The target was the PPIase FKBP-type domain of human peptidyl-prolyl cis-trans isomerase FKBP11.

Target sequence: GDTLHIHYTGSLVDGRIIDTSLTRDPLVIELGQKQVIPGLEQSLLDMCVGEKRRAIIPSHLAYGKRGFPPSVPADAVVQYDVELIALI

Starting nanobody, numbered sequentially along the chain: EVQLLESGGGEVQPGGSLRLSCAASGFTFSSYHMHWYRQAPGKQREWVSTIFSGGNTGYAESVKGRFTISRDNAKNTLYLQMSSLRAEDTAVYYCARIAGLPDLRAVWGQGTLVTVKP

The predicted pose of the binder on its target:
Amino acid sequence: GDTLHIHYTGSLVDGRIIDTSLTRDPLVIELGQKQVIPGLEQSLLDMCVGEKRRAIIPSHLAYGKRGFPPSVPADAVVQYDVELIALI
Amino acid sequence: EVQLLESGGGEVQPGGSLRLSCAASGFTFSSYHMHWYRQAPGKQREWVSTIFSGGNTGYAESVKGRFTISRDNAKNTLYLQMSSLRAEDTAVYYCARIAGLPDLRAVWGQGTLVTVKP
Repeated sequence: GDTLHIHYTGSLVDGRIIDTSLTRDPLVIELGQKQVIPGLEQSLLDMCVGEKRRAIIPSHLAYGKRGFPPSVPADAVVQYDVELIALI
Repeated sequence: EVQLLESGGGEVQPGGSLRLSCAASGFTFSSYHMHWYRQAPGKQREWVSTIFSGGNTGYAESVKGRFTISRDNAKNTLYLQMSSLRAEDTAVYYCARIAGLPDLRAVWGQGTLVTVKP
């Protein structure tokens, strides 16, 4: 599986930012290992280095009924703006 | 290597106070959100509190007003000040770094036991 270095900014549909990686090192993940929420992993498929993509992720592919307190409420649809920094 | 090491647990009477510490190493501590979780005997691990890299905080409803999360970025240390402790607060408390909200891989400390005697 490919190893990806990504930057992301996540938000609720109302525009409220729930998390961003831009103030930190890129998130390093290996595709196919279920290391990130399923909707984000799906969006990362077929990305090219330098590509930016906006993913609108339904709750069952994100944080579900539990959400992620305090930032993500139950049953939230989330948006992730993602940039592929490196592919190894 | 990322490491988290909790301390400060112990036995306390109801209504008492404890301060938990979590020493962090192997990463740029100030850049990351940090979390406390706990696990009572026979129950699933539950979220207690979060302090974001920007300093904002969040608390589980069951601990609001009684627990205070804080961080000292110069010492790479996360804290949980617990007061007005109740029997239901008895648990192993875990420090966690989750690299970001979409990341399902948590880095956990070994845990520190807090026992509130009836």

Every structure and binding outcome below was predicted by a computer model, and none was measured.

## Design 1: Asp103Val

Asp103Val, in the binder's CDR3 loop, left predicted binding about the same. Valine rested against target Leu27 as aspartate had, suggesting that this contact needed no charge. Nearby hydrogen bonds were reshuffled, with binder Ser31 replacing Ala99 as a partner of target Arg24. The starting nanobody remained the template, the design on which further mutations were made.

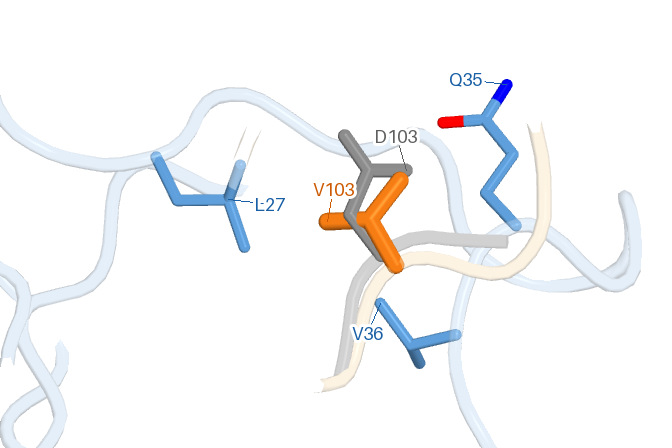
Asp103Val, with the old side chain in gray, the new one in orange, and target Leu27, Gln35 and Val36 in blue. The close-ups each come from a single predicted structure, whose polar contacts are dashed; the text counts only contacts that most of the models share.

## Design 2: Asp103Leu

Asp103Leu was expected to hurt binding and was dropped. Leucine might seem a natural partner for target Leu27, which the aspartate touched, but the model could not place this binder reliably. The contacts therefore did not explain why leucine fared worse than valine.

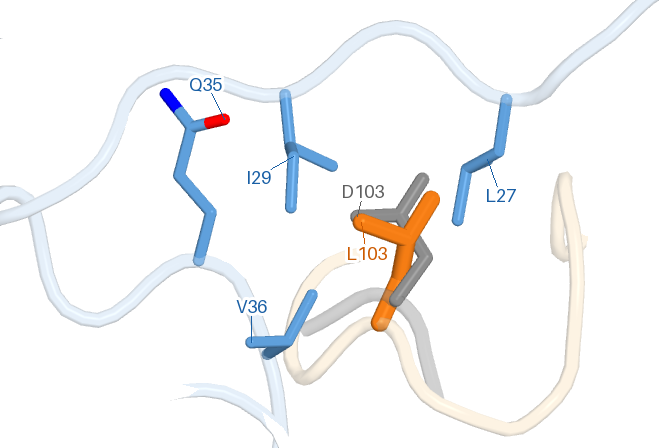
Asp103Leu with target Leu27, Ile29, Gln35 and Val36.

## Design 3: Gly58Lys

With Gly58Lys in CDR2, the nanobody was about as likely to bind as before, by the model. Glycine had only grazed target Pro70. The mutant's pose was uncertain, so no contact could be assigned to the long, positive lysine. The template stayed as it was.

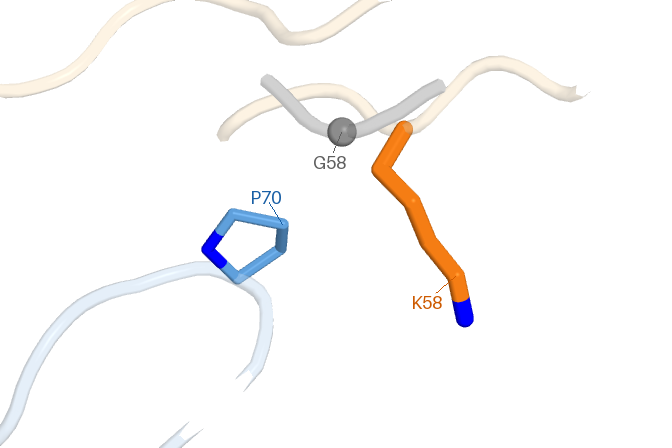
Gly58Lys beside target Pro70.

## Design 4: His33Phe

His33Phe, in CDR1, was expected to help slightly. Histidine had formed hydrogen bonds with target Asp19 and Arg24. The phenyl ring, which lacks polar atoms, lay against Asp19 instead, while the backbone of binder Ser31 gained a hydrogen bond to target Arg24. Together these may have made up for the lost bonds. This design became the template.

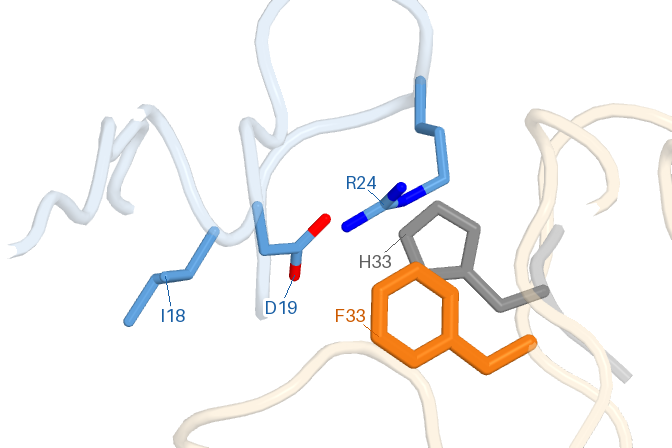
His33Phe with target Ile18, Asp19 and Arg24.

## Design 5: Phe33Gln, Thr57Ile, Pro102His, Arg105Lys

Combining Phe33Gln, Thr57Ile, Pro102His and Arg105Lys made binding far less likely, by the model, and gave no dependable pose. In the template, binder Phe33 met target Asp19, and Thr57 in CDR2 just brushed target Pro70. In CDR3, Pro102 nestled among target Tyr8, Ile37, Leu40 and Tyr80, while binder Arg105 hydrogen-bonded to target Gln35 and the Val28 backbone.

Putting a larger, polar histidine in proline's hydrophobic pocket was a plausible cause, but this design could not separate the mutations. None was kept.

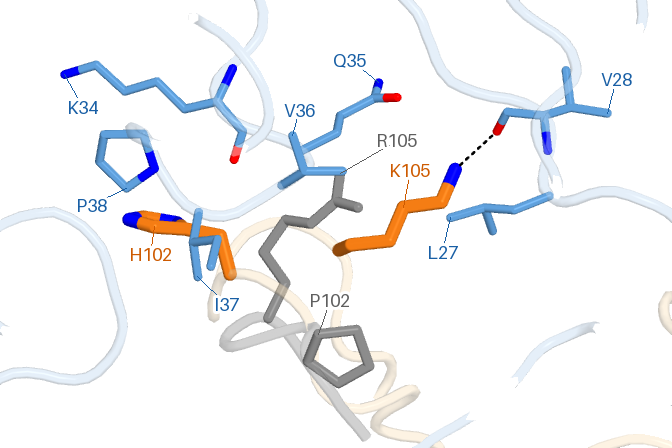
Pro102His and Arg105Lys, with the old binder laid onto the new pose, near target Val28, Gln35 and Ile37.

## Design 6: Arg105Asn

The single mutation Arg105Asn was expected to hurt. Arginine had lain along target Gln35 and hydrogen-bonded to both that residue and the backbone of target Val28. The shorter asparagine may have been unable to reach these partners, although the new pose was too uncertain to show this. The template retained arginine.

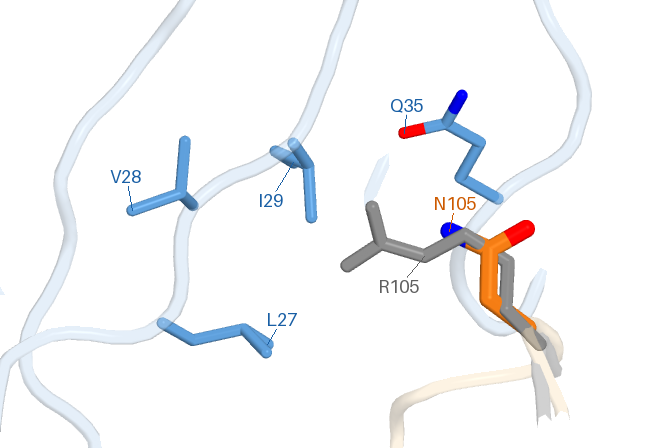
Arg105Asn with target Leu27, Val28, Ile29 and Gln35.

## Design 7: Ile98Tyr

Ile98Tyr, near the start of CDR3, made the nanobody more likely to bind, by the model. Isoleucine had touched target Phe68 in the starting complex but had no stable contact in the current template. Tyrosine restored the contact with Phe68, probably because its ring reached farther and offered a broad surface to another aromatic side chain. The mutation joined Phe33 in the template.

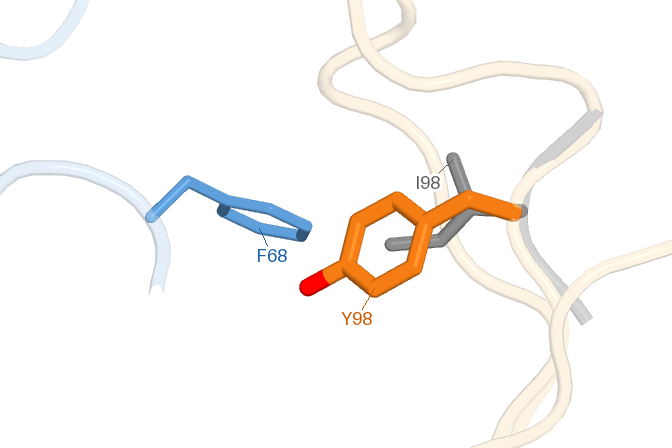
Ile98Tyr beside target Phe68.

## Design 8: Phe33Ser, Gly54Asp, Asp103Glu, Ala106Pro

Together, Phe33Ser, Gly54Asp, Asp103Glu and Ala106Pro were expected to help greatly. Binder Ser33 gave up the contact with target Asp19, and Glu103 left target Leu27 to skim Gln35 and Val36. Binder positions 54 and 106 had no lasting target contact before or after. Elsewhere, the backbone of binder Leu101 gained a hydrogen bond to target Tyr8. Binder His35 and Pro102 lost their packing against target Phe68 and Ile37, respectively, and binder Arg105 lost its bond to target Val28.

These contacts did not readily explain so large a gain. Proline restricts the backbone and may have steadied CDR3, but no mutation was tested alone. All four were carried into the new template.

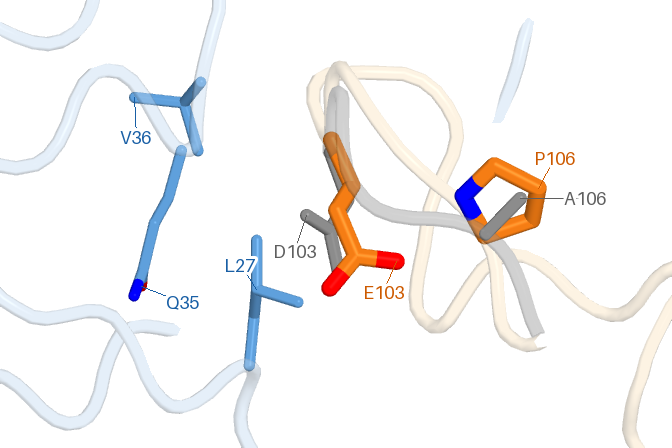
Asp103Glu and Ala106Pro with target Leu27, Gln35 and Val36.

## Design 9: Gly100Leu

By the model, binding became far less likely with Gly100Leu. This CDR3 glycine had sat close to target Tyr8, Asp19, Arg24 and Leu27, touching each lightly. Glycine fits tight spaces and allows backbone angles that other residues resist, so leucine may have crowded the site or distorted the loop. No reliable pose emerged, and the mutation was discarded.

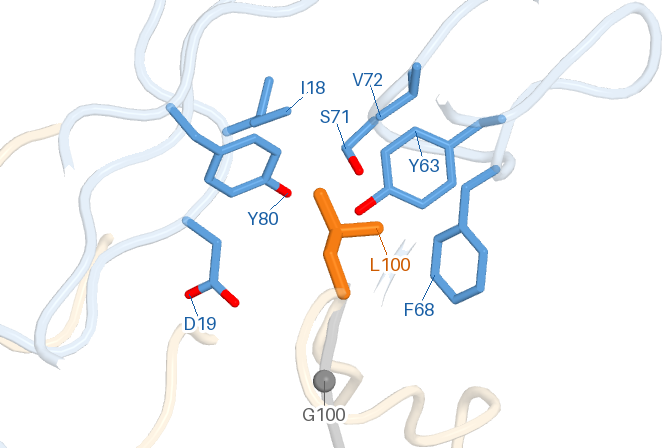
Gly100Leu, with the old binder superimposed on the new pose, near target Asp19, Tyr63, Phe68 and Tyr80.

## Design 10: Pro102His

Pro102His, now on its own, was expected to hurt severely. Proline had fitted against target Tyr8, Leu40 and Tyr80, with a hydrogen bond joining its backbone to that of target Ile37. The mutant could not be positioned with confidence, but a compact, nonpolar ring probably suited this pocket better than histidine. That reading also agreed with design 5. Proline stayed.

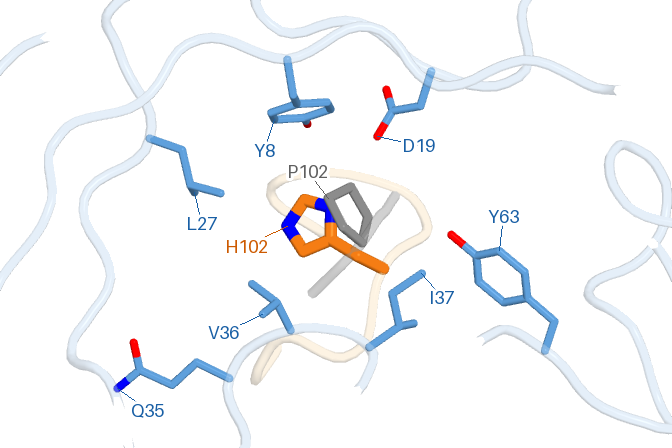
Pro102His with target Tyr8, Val36, Ile37 and Tyr63.

## Design 11: Phe29Val

Phe29Val, in CDR1, left the nanobody much less likely to bind, by the model. Neither side chain made steady contact with the target. Even so, binder Ser31 lost its contact with target Arg24, and binder Leu101 its bond to target Tyr8, while binder His35 and Leu104 gained contacts with target Phe68 and Lys34, respectively. This phenylalanine commonly supports CDR1 from within a nanobody, so shrinking it may have shifted the binding loops. The template was unchanged.

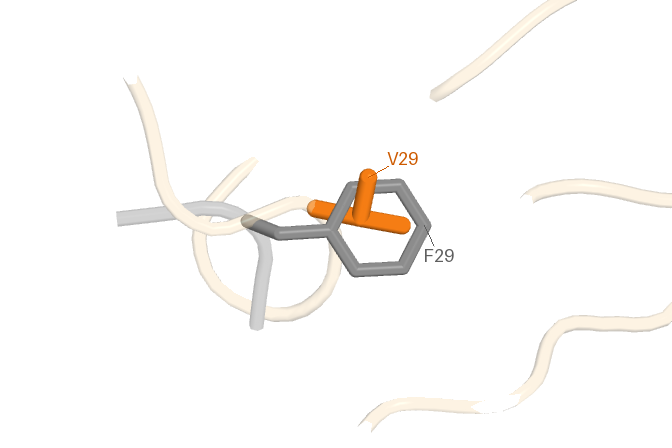
Phe29Val, with no target residue close enough to be drawn.

## Design 12: Ser31Asp, Phe52Tyr, Leu101Trp, Glu103His

The set Ser31Asp, Phe52Tyr, Leu101Trp and Glu103His was expected to hurt badly and was not kept. Binder Ser31 had touched target Arg24, binder Phe52 had leaned on target Pro70, and binder Glu103 had made only glancing contacts. Binder Leu101 had been surrounded by target Ile18, Asp19, Tyr63 and Phe68. Tryptophan may have been too bulky there, but with simultaneous mutations and no trustworthy pose, the cause remained open.

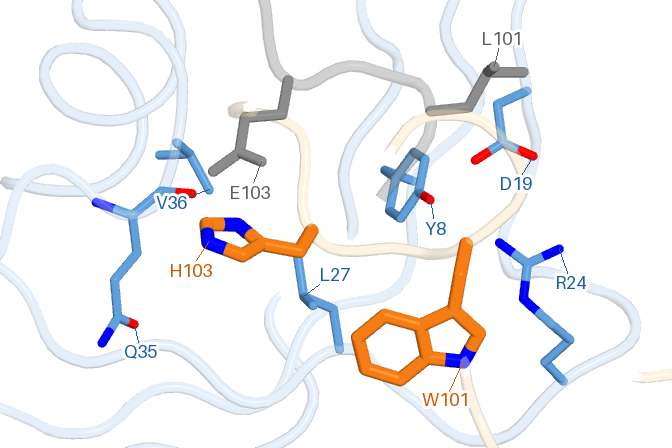
Leu101Trp and Glu103His, with the old binder overlaid on the new pose, near target Tyr8, Asp19, Leu27 and Gln35.

## Design 13: Leu101Ile, Glu103Thr, Arg105Lys, Pro106Ala

Leu101Ile, Glu103Thr, Arg105Lys and Pro106Ala, all in CDR3, together made little difference to predicted binding. Ile101 preserved the backbone hydrogen bonds to target Asp19 and Tyr63 and still met Phe68, but lost target Tyr8 and Ile18. Binder Thr103 settled against target Leu27, and binder His35 regained target Phe68. Binder Lys105 and Ala106 held no steady contact, where their predecessors had made little or none.

The loop thus seemed to tolerate a similarly sized hydrophobic residue at 101, and in this combination it needed neither Arg105 nor Pro106. The template was not replaced.

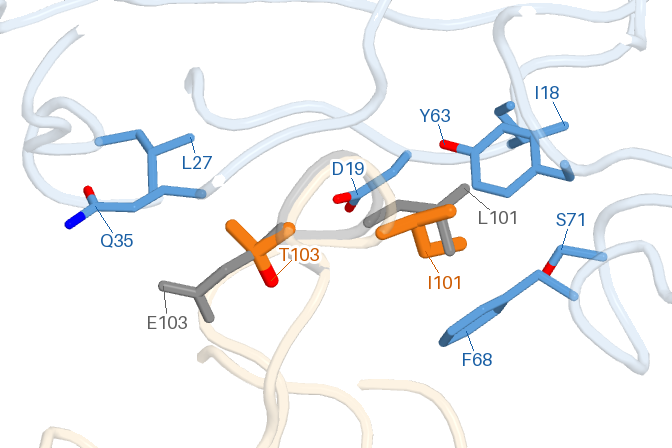
Leu101Ile and Glu103Thr with target Ile18, Asp19, Leu27, Tyr63 and Phe68.

## Design 14: Gly100Tyr

Gly100Tyr was expected to hurt a great deal. As with leucine, the model found no convincing pose once a large side chain replaced the glycine beside target Tyr8, Asp19, Arg24 and Leu27. Failure with both an aliphatic and an aromatic residue pointed to limited space or a required backbone shape. Glycine was retained.

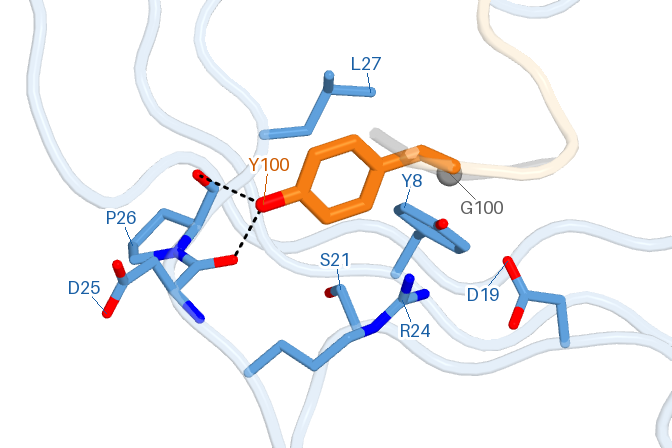
Gly100Tyr with target Tyr8, Asp19, Arg24 and Leu27.

## Design 15: Leu104Arg

With Leu104Arg in CDR3, the nanobody was less likely to bind, by the model. Arginine kept leucine's backbone hydrogen bond to target Gln35 and its packing against Gln35, Val36 and Ile37. Nearby, binder Leu101 traded packing against target Tyr63 for Ser71. Such similar contacts did not settle the cause, but holding a charged group beside nonpolar valine and isoleucine may have been costly. Leucine remained in the template.

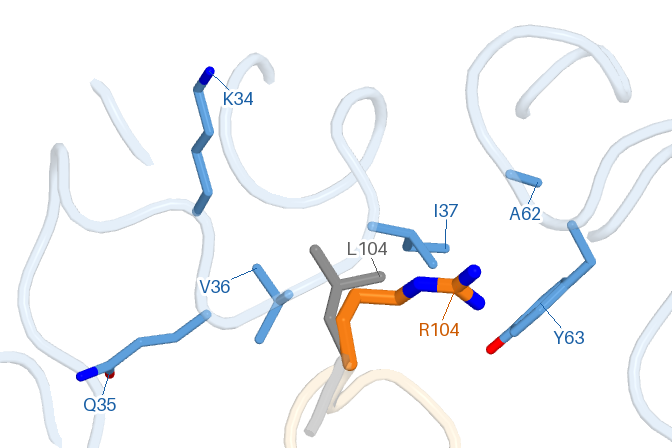
Leu104Arg with target Gln35, Val36, Ile37 and Tyr63.

## Design 16: Ser31Glu, Thr50Leu, Ala99Glu, Leu104Phe

Ser31Glu, Thr50Leu, Ala99Glu and Leu104Phe were jointly expected to hurt greatly. Binder Ser31 and Thr50 had contacted target Arg24 and Pro70, respectively. Binder Ala99 had grazed target Tyr8, Arg24 and Leu27, while binder Leu104 had covered target Gln35 to Ile37. Every mutation added bulk, so crowding may have outweighed any attraction between the glutamates and target Arg24. The pose was unresolved, no single mutation could be blamed, and none was adopted.

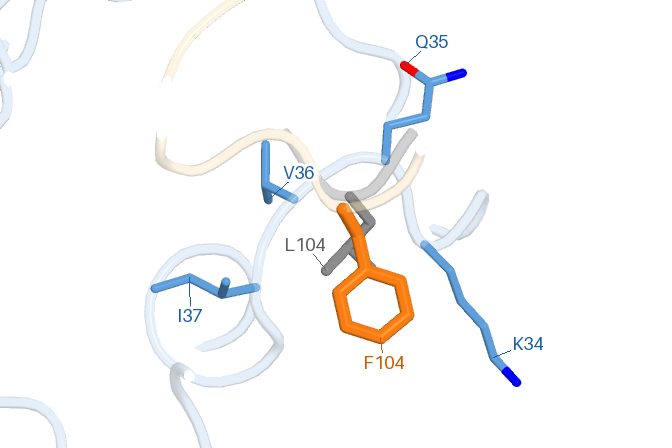
Leu104Phe with target Lys34, Gln35, Val36 and Ile37.

## What the predictions favored

Design 8 was the best overall and was far more likely to bind than the starting nanobody, by the model. Its net mutations were His33Ser, Gly54Asp, Ile98Tyr, Asp103Glu and Ala106Pro.

Final sequence: EVQLLESGGGEVQPGGSLRLSCAASGFTFSSYSMHWYRQAPGKQREWVSTIFSDGNTGYAESVKGRFTISRDNAKNTLYLQMSSLRAEDTAVYYCARYAGLPELRPVWGQGTLVTVKP

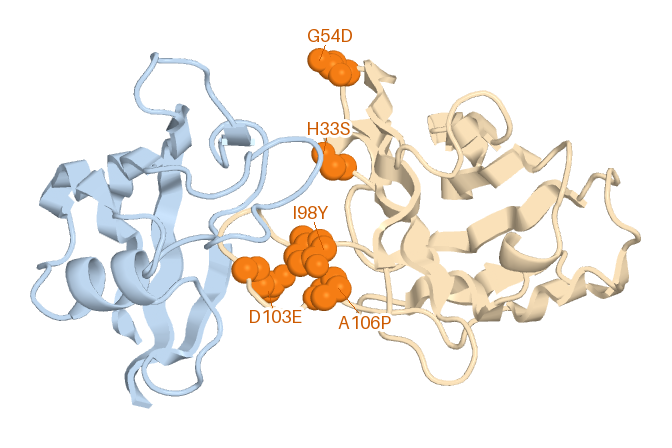
The final complex, with the target in pale blue, the binder in pale orange and side chains that differ from the start as orange spheres.

CDR3 carried most of this confidently modelled interface. The predictions favored glycine at binder position 100, followed by leucine, or possibly isoleucine, at 101, with its backbone bonded to target Asp19 and Tyr63. They favored proline at 102 for the pocket formed by target Tyr8, Leu40 and Tyr80, and a nonpolar leucine at 104 along target Gln35 to Ile37. An aromatic tyrosine at 98 suited target Phe68.

Around this core, binder Ser31 and Tyr32 met target Arg24, binder Trp47 covered target Pro69 and Pro70, and binder Thr50 and Phe52 also rested on Pro70. Binder Phe29 was worth keeping despite having no steady target contact. Binder positions 33 and 103 accepted more variety, although leucine at 103 hurt predicted binding, as did asparagine at 105 while the arginine there still bonded to the target.

Above all, the predictions argued against bulk at binder position 100, histidine at 102 and a small side chain such as valine at 29, and more moderately against a charged arginine at 104.